Mutations in a nanobody against RuvC

The target was the bacterial crossover junction endodeoxyribonuclease RuvC: MFVLGIDPGLSTTGYGLVETSRGVMRAVTAGVIRTDPADQIAHRLAELERDLVGLVDEYQIDEAALETVFVNKNRQSAMSVLRASGVALMVLGRRRIPVTEYTPSQVKASLAGFGGADKQQMQRMVQSRLNLPDLPRPADAADALAIAMCHAQSLRMNRAVERAR

The starting nanobody, numbered sequentially along its chain like the target, was: QVQLVESGGGLVQAGGSLRLSCVVSGSVDDIFMMGWYRQAPGKQRELVAAINPFGTIQYVDSVKGRFTISKDNAKKTVYLQMNSLKPEDTADYFCNLRLGPGRSDQVWGQGTQVTVSS

Predicted starting complex, target first:
Amino acid sequence: MFVLGIDPGLSTTGYGLVETSRGVMRAVTAGVIRTDPADQIAHRLAELERDLVGLVDEYQIDEAALETVFVNKNRQSAMSVLRASGVALMVLGRRRIPVTEYTPSQVKASLAGFGGADKQQMQRMVQSRLNLPDLPRPADAADALAIAMCHAQSLRMNRAVERAR
Amino acid sequence: QVQLVESGGGLVQAGGSLRLSCVVSGSVDDIFMMGWYRQAPGKQRELVAAINPFGTIQYVDSVKGRFTISKDNAKKTVYLQMNSLKPEDTADYFCNLRLGPGRSDQVWGQGTQVTVSS
């Protein structure tokens, strides 16, 4: 089963694709989509859409997970993330890919056991669990892999509960 | 600022082998895919083999079992080992980096000619 994680952002969107089978996860791909901050926001969102379409057309994707924005400190930053999230949801929705949203704390708690893990701790956890030879880079790609792993773990737990019925 | 320099093309008899190399210059943290494409006279450029930073590999069916793509991260080099070459493999071979999933974010090399004589 292939699970896509998305860390949305207007300037930088992280993506990470994992394959999970019988409790084993491996990284299929990960990276970032960048937009030019000098372009108009509508053009930047169109560039994001183009690249997301390319990604979801390149690989088989069974399930997707997005990190939701936490609107506490910076409304402009939150607005940019929400716009990027909307594009990602539309691209995934047109392909009938199921999408689940997670908070940053939910992702951290799933992988590190607590919601306060820092970025280096999260990168090392991703590297360790996926058996990567190097730390995943850039950090947004590692965050997207973490989101995918979080959802893949949730799906495994749900299947275990259903089998016990 | 990312540039690609290919080498290793040439003339070879059918059944022979060649190894293509592509050296990547510049800092690239967001590579989506690295690969080799080819273009025979009068045909469109086609994918031959691709590898991503995580080691996921694709081949076009006509080269499976004969060609091997690999990379050396320390040398920033992508290789294409071509074995059991056929006259149909005659083409210009191009190294390519896709810097995002979208096709508009690509870097191409100048190409290296491979000629397979019967």

All structures and binding effects described here were computed, and none was measured.

The first candidate, Q58R in CDR2, came out ahead of the starting design in the prediction. The nanobody's Gln58 had hydrogen-bonded to Glu58 on a target helix, and arginine turned that into a salt bridge, plausibly a better match for the carboxylate. Nanobody Asn52 also gained a hydrogen bond to target Tyr59. This became the baseline.

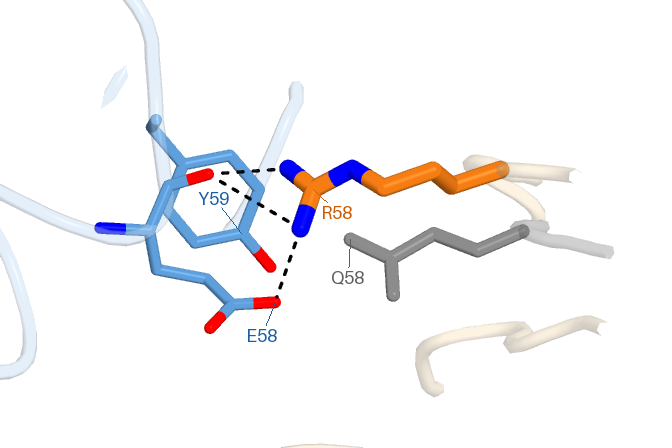
Q58R near target Glu58 and Tyr59, with the old side chain in gray, the new one in orange and target residues in blue. Only one of the repeated predictions is pictured each time, with dashes for its possible hydrogen bonds; the description keeps to bonds found in a majority of the models.

With I57T+R58Q, computed binding stayed about level. Neither side chain at CDR2 position 57 held a steady contact, while Gln58 returned to hydrogen bonding with target Glu58 and nanobody Pro101 lost touch with target Tyr15. Giving up the salt bridge at no clear cost suggested that its benefit was modest or was offset by Thr57. The baseline kept Arg58.

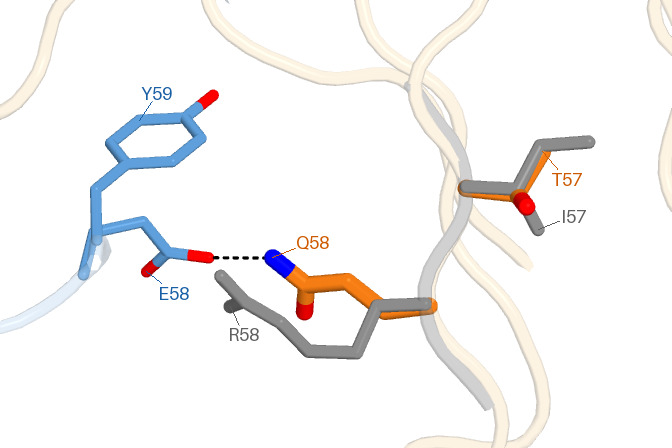
I57T+R58Q, shown with target Glu58 and Tyr59.

F32G+G102S fell far behind in the prediction. In CDR1, Phe32 had nestled against target Tyr15, Leu55, Glu58 and Tyr59; in CDR3, the Gly102 backbone had hydrogen-bonded to target Asp51. The candidate had no reliable bound arrangement. Removing a large ring from that mostly hydrophobic patch was the likelier cause, although it was not tested alone.

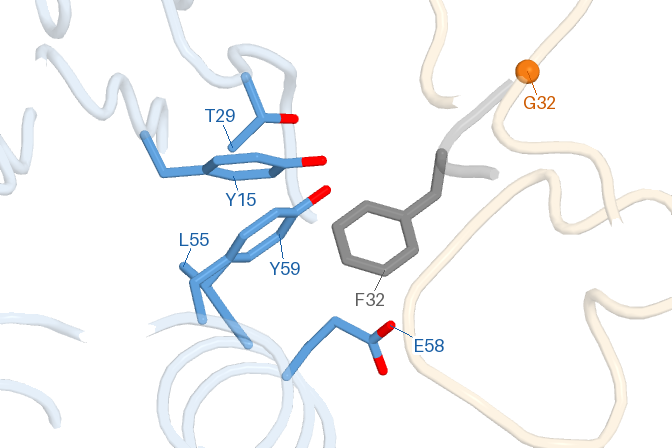
F32G laid onto the baseline pose, with target Tyr15, Thr29, Leu55, Glu58 and Tyr59.

Computed binding went up with D29E+F54L. Position 29 in CDR1 had no lasting contact before or after. In CDR2, Phe54 had lain across the target strand from Ala27 to Ala30 and reached Leu132, whereas leucine kept only Ala27, Thr29 and Ala30. Nanobody Pro101 again left target Tyr15. Leucine may have fitted these small strand residues more comfortably, but the contacts did not explain the gain. Both mutations entered the baseline.

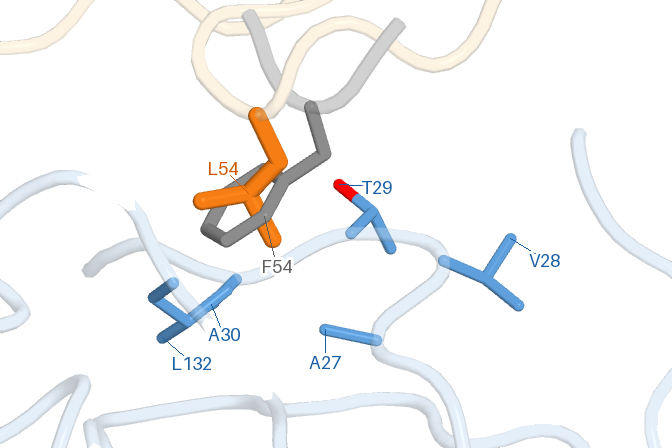
F54L beside target Ala27, Val28, Thr29, Ala30 and Leu132.

L54I+R58Y sent computed binding sharply down. Ile54 retained target Thr29 and Ala30 but lost Ala27, and Tyr58 found no steady partner in place of the salt bridge to target Glu58. Nanobody Phe32 also lost target Leu55, and Asn52 its hydrogen bond to target Tyr59. Either mutation could have loosened the fit, and neither was kept.

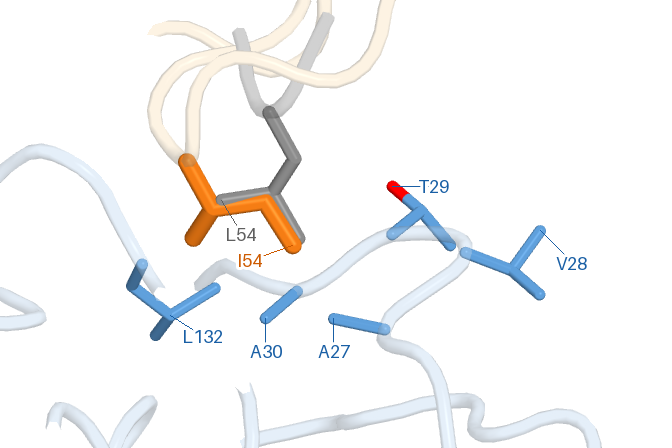
L54I with target Ala27, Val28, Thr29, Ala30 and Leu132.

The prediction put D30N+G102L far behind the baseline. Asp30 in CDR1 had rested against target Val32 and formed a salt bridge with Arg34; neutral asparagine made only a hydrogen bond to the Val32 backbone. Leu102 traded the backbone hydrogen bond to target Asp51 for packing against Arg50 and Asp51, and neighboring Pro101 lost target Ile33. Both the missing charge and a bulky hydrophobe beside charged residues could have hurt.

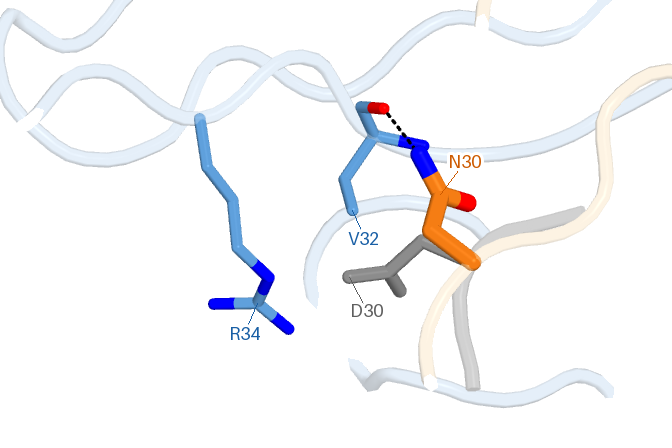
D30N next to target Val32 and Arg34.

For D30S+R98S, computed binding went down. Ser30 only grazed target Val32, giving up the salt bridge to Arg34, and Ser98 in CDR3 lost the arginine's bridge to target Glu58. Nanobody Glu29 took over the pairing with Arg34, which may have softened the loss of two charged contacts. The baseline stood.

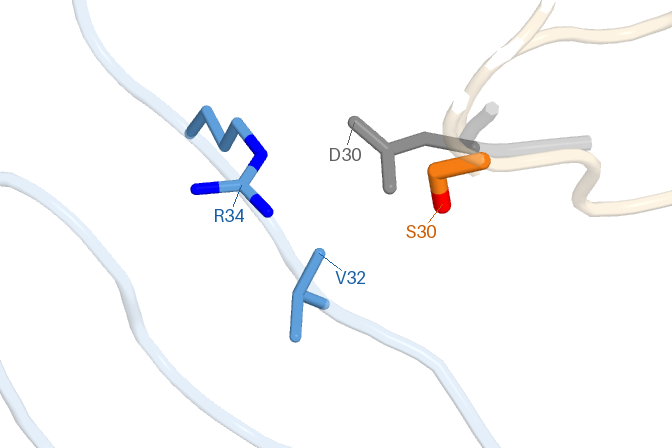
D30S alongside target Val32 and Arg34.

L54R on its own came out far behind in the prediction. Leucine had covered target Ala27, Thr29 and Ala30, and with arginine no dependable pose emerged. The loss belonged to this one mutation, probably because that uncharged stretch of strand offered nothing to compensate a long, charged side chain.

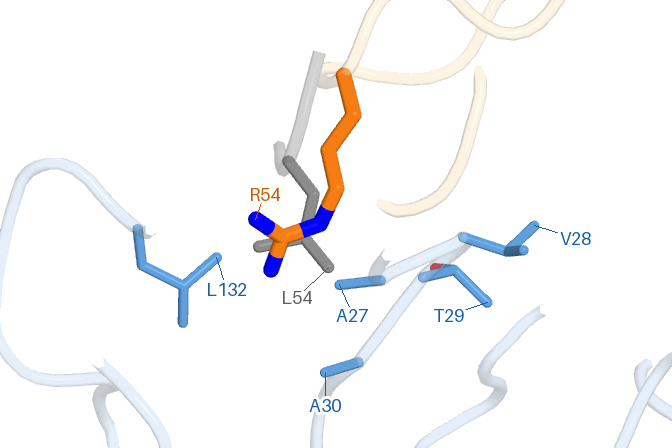
L54R and target Ala27, Val28, Thr29, Ala30 and Leu132.

M33R+I57T lowered computed binding. Met33 in CDR1 had leaned on target Glu58, and arginine replaced that packing with a salt bridge, while position 57 still made no steady contact. With nanobody Arg58 and Arg98 already engaging the same glutamate, another positive charge may have crowded the site.

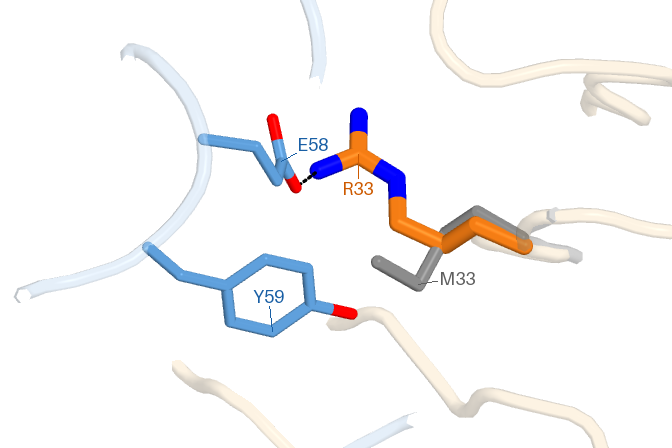
M33R near target Glu58 and Tyr59.

M33R+G102S also came out behind in the prediction. Arg33 again paired with target Glu58, and Ser102 lay against target Asp51 without glycine's backbone hydrogen bond. Two losses sharing M33R pointed toward the arginine, without proving it responsible. The baseline kept Met33.

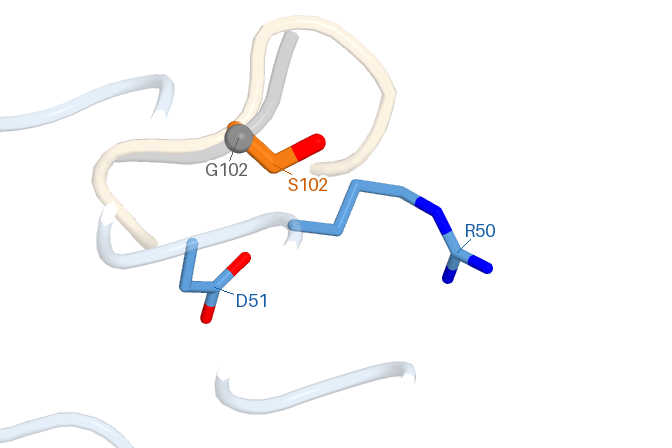
G102S beside target Arg50 and Asp51.

With N52L+P101L, computed binding dropped steeply. Asn52 in CDR2 had hydrogen-bonded to the target's Val28 backbone and to Tyr59, which a leucine side chain could not do. Pro101 had fitted against target Ile33, Asp51, Gly54 and Leu55; Leu101 touched Tyr15, Ile33 and Asp51 and made a backbone hydrogen bond with Val32.

The pose also shifted. Nanobody Phe32 left target Tyr15 and Leu55 for Gly31 and Pro138, Leu54 reached target Leu132, and Asp30 lost its salt bridge to target Arg34. The new contacts apparently did not make up for the old ones.

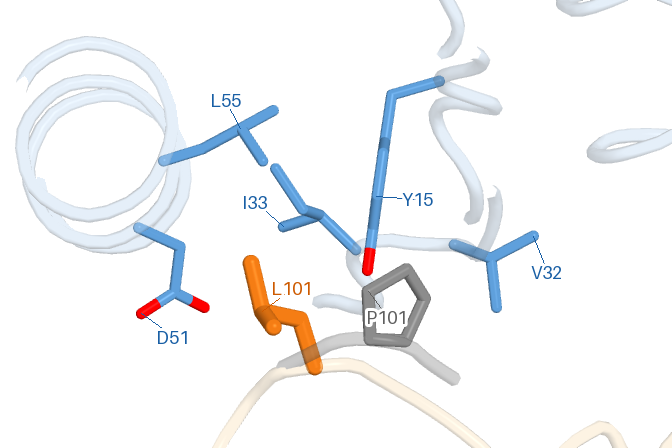
P101L with the old nanobody laid onto the new pose, showing target Tyr15, Val32, Ile33, Asp51 and Leu55.

L54V+R98K trailed the baseline in the prediction. The shorter Val54 touched target Ala27, Val28 and Thr29 but no longer Ala30. Lys98 did not sustain the salt bridge to target Glu58, suggesting that arginine's reach and shape mattered as well as its charge. Nanobody Phe32 and Thr56 also lost their packing against target Leu55 and Val28, respectively.

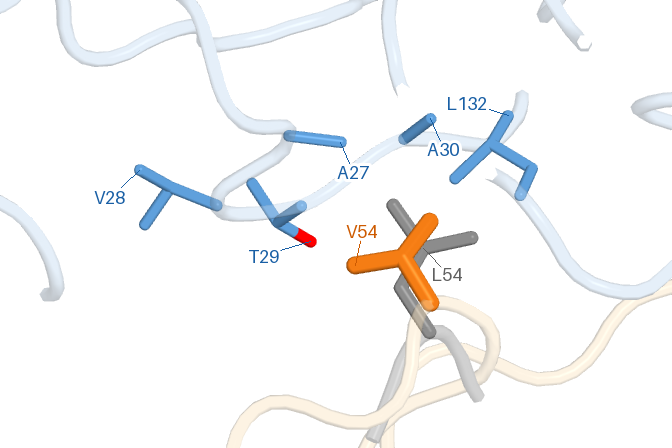
L54V against target Ala27, Val28, Thr29, Ala30 and Leu132.

Computed binding went up with G55S+G102S. Position 55 in CDR2 had no steady contact as glycine or serine, and Ser102 merely brushed target Arg50 and Asp51, without the backbone hydrogen bond. The contacts gave no explanation, though replacing glycines might have steadied the loops. Both mutations joined the baseline, which made Ser102 a less likely cause of the earlier losses.

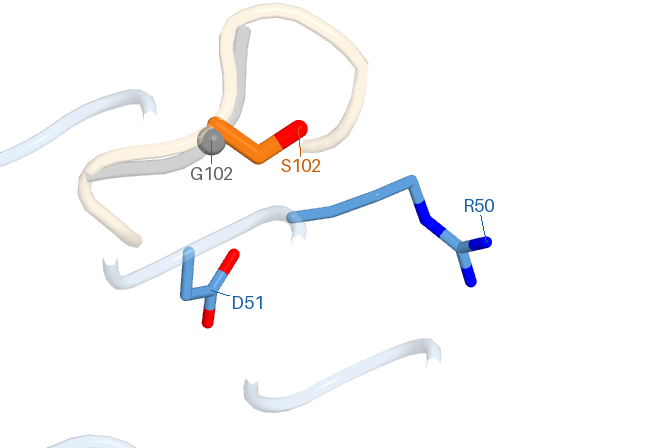
G102S shown with target Arg50 and Asp51.

T56P+R103S landed far behind in the prediction. Thr56 in CDR2 had sat against target Val28 and hydrogen-bonded to its backbone, and Arg103 in CDR3 had formed a salt bridge with target Glu58. No trustworthy pose remained. Proline cannot donate a hydrogen bond and serine carries no charge, so either mutation could have been responsible.

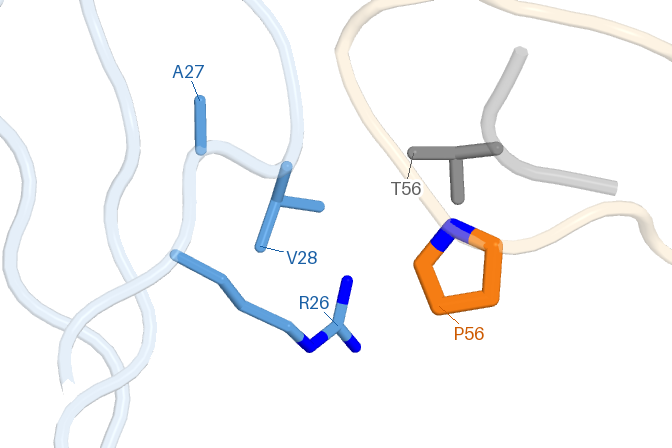
T56P laid onto the baseline pose, with target Arg26, Ala27 and Val28.

N52D+L54F took computed binding down by a wide margin. Asp52 only skimmed target Val28, Thr29 and Tyr59, losing both of asparagine's hydrogen bonds. Phe54 added target Leu132 and Leu145 to leucine's contacts, and nanobody Arg58 gained a hydrogen bond to the backbone of target Glu58. Since phenylalanine had been tolerated earlier, suspicion fell mainly on aspartate, which lacks the amide's hydrogen bond donor.

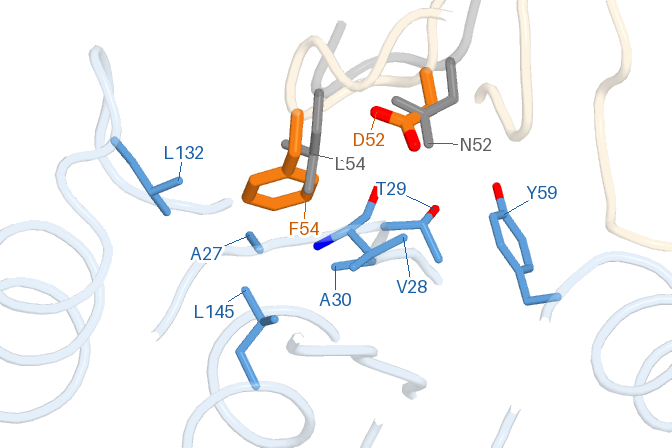
N52D+L54F with target Ala27, Val28, Thr29, Ala30, Tyr59, Leu132 and Leu145.

P101I alone came out far behind in the prediction. Isoleucine kept proline's contacts with target Ile33, Asp51, Gly54 and Leu55 and added Tyr15, but nanobody Phe32 lost target Leu55 and Leu54 lost target Ala27. As with leucine here, a bulkier residue may have displaced other contacts, or CDR3 may have needed proline's rigidity. The baseline kept Pro101.

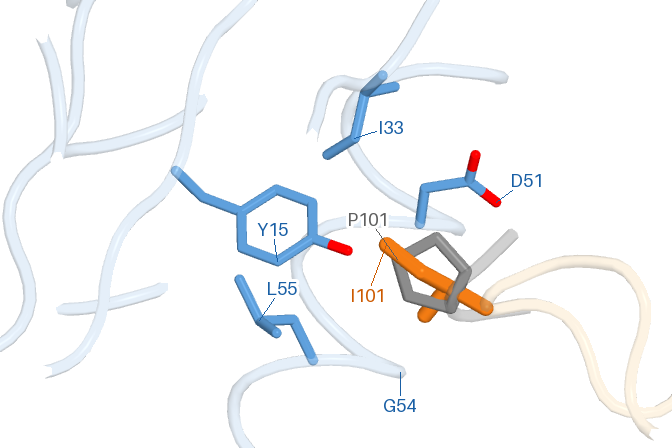
P101I among target Tyr15, Ile33, Asp51, Gly54 and Leu55.

The best design overall carried D29E+F54L+G55S+Q58R+G102S and came out far ahead of the start in the prediction, with a moderately confident modelled interface. Its sequence was: QVQLVESGGGLVQAGGSLRLSCVVSGSVEDIFMMGWYRQAPGKQRELVAAINPLSTIRYVDSVKGRFTISKDNAKKTVYLQMNSLKPEDTADYFCNLRLGPSRSDQVWGQGTQVTVSS

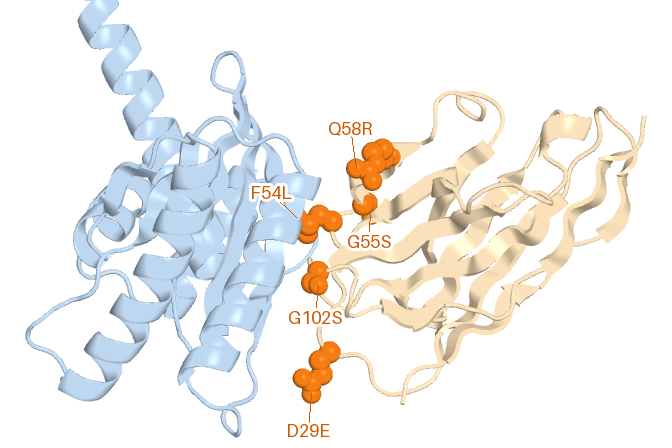
The final complex, with the target in pale blue, the nanobody in pale orange and side chains that differ from the start as orange spheres.

The predictions favored a nanobody with hydrophobic packing flanked by well-placed polar groups. The packing came from aromatic Phe32 against target Tyr15, Leu55 and Tyr59, compact Pro101 between target Ile33 and the helix bearing Leu55, and Leu54 over target Ala27, Thr29 and Ala30. Nanobody Asn52 and Thr56 supplied hydrogen bonds to the target's Val28 backbone. Target Arg34 was matched by an acid, Asp30, and target Glu58 by arginines at nanobody positions 58, 98 and 103, with neutral Met33 alongside. The small glycine and serine were both accommodated at position 102.

The clearest things to avoid in the predictions were arginine at nanobody position 54 and isoleucine in place of Pro101. Paired mutations argued, less directly, against removing the Phe32 ring, giving up the hydrogen bonds at 52 and 56 or the charged pairs at 30, 98 and 103, putting isoleucine or valine at 54, tyrosine at 58 or leucine at 101 or 102, and adding another arginine at 33.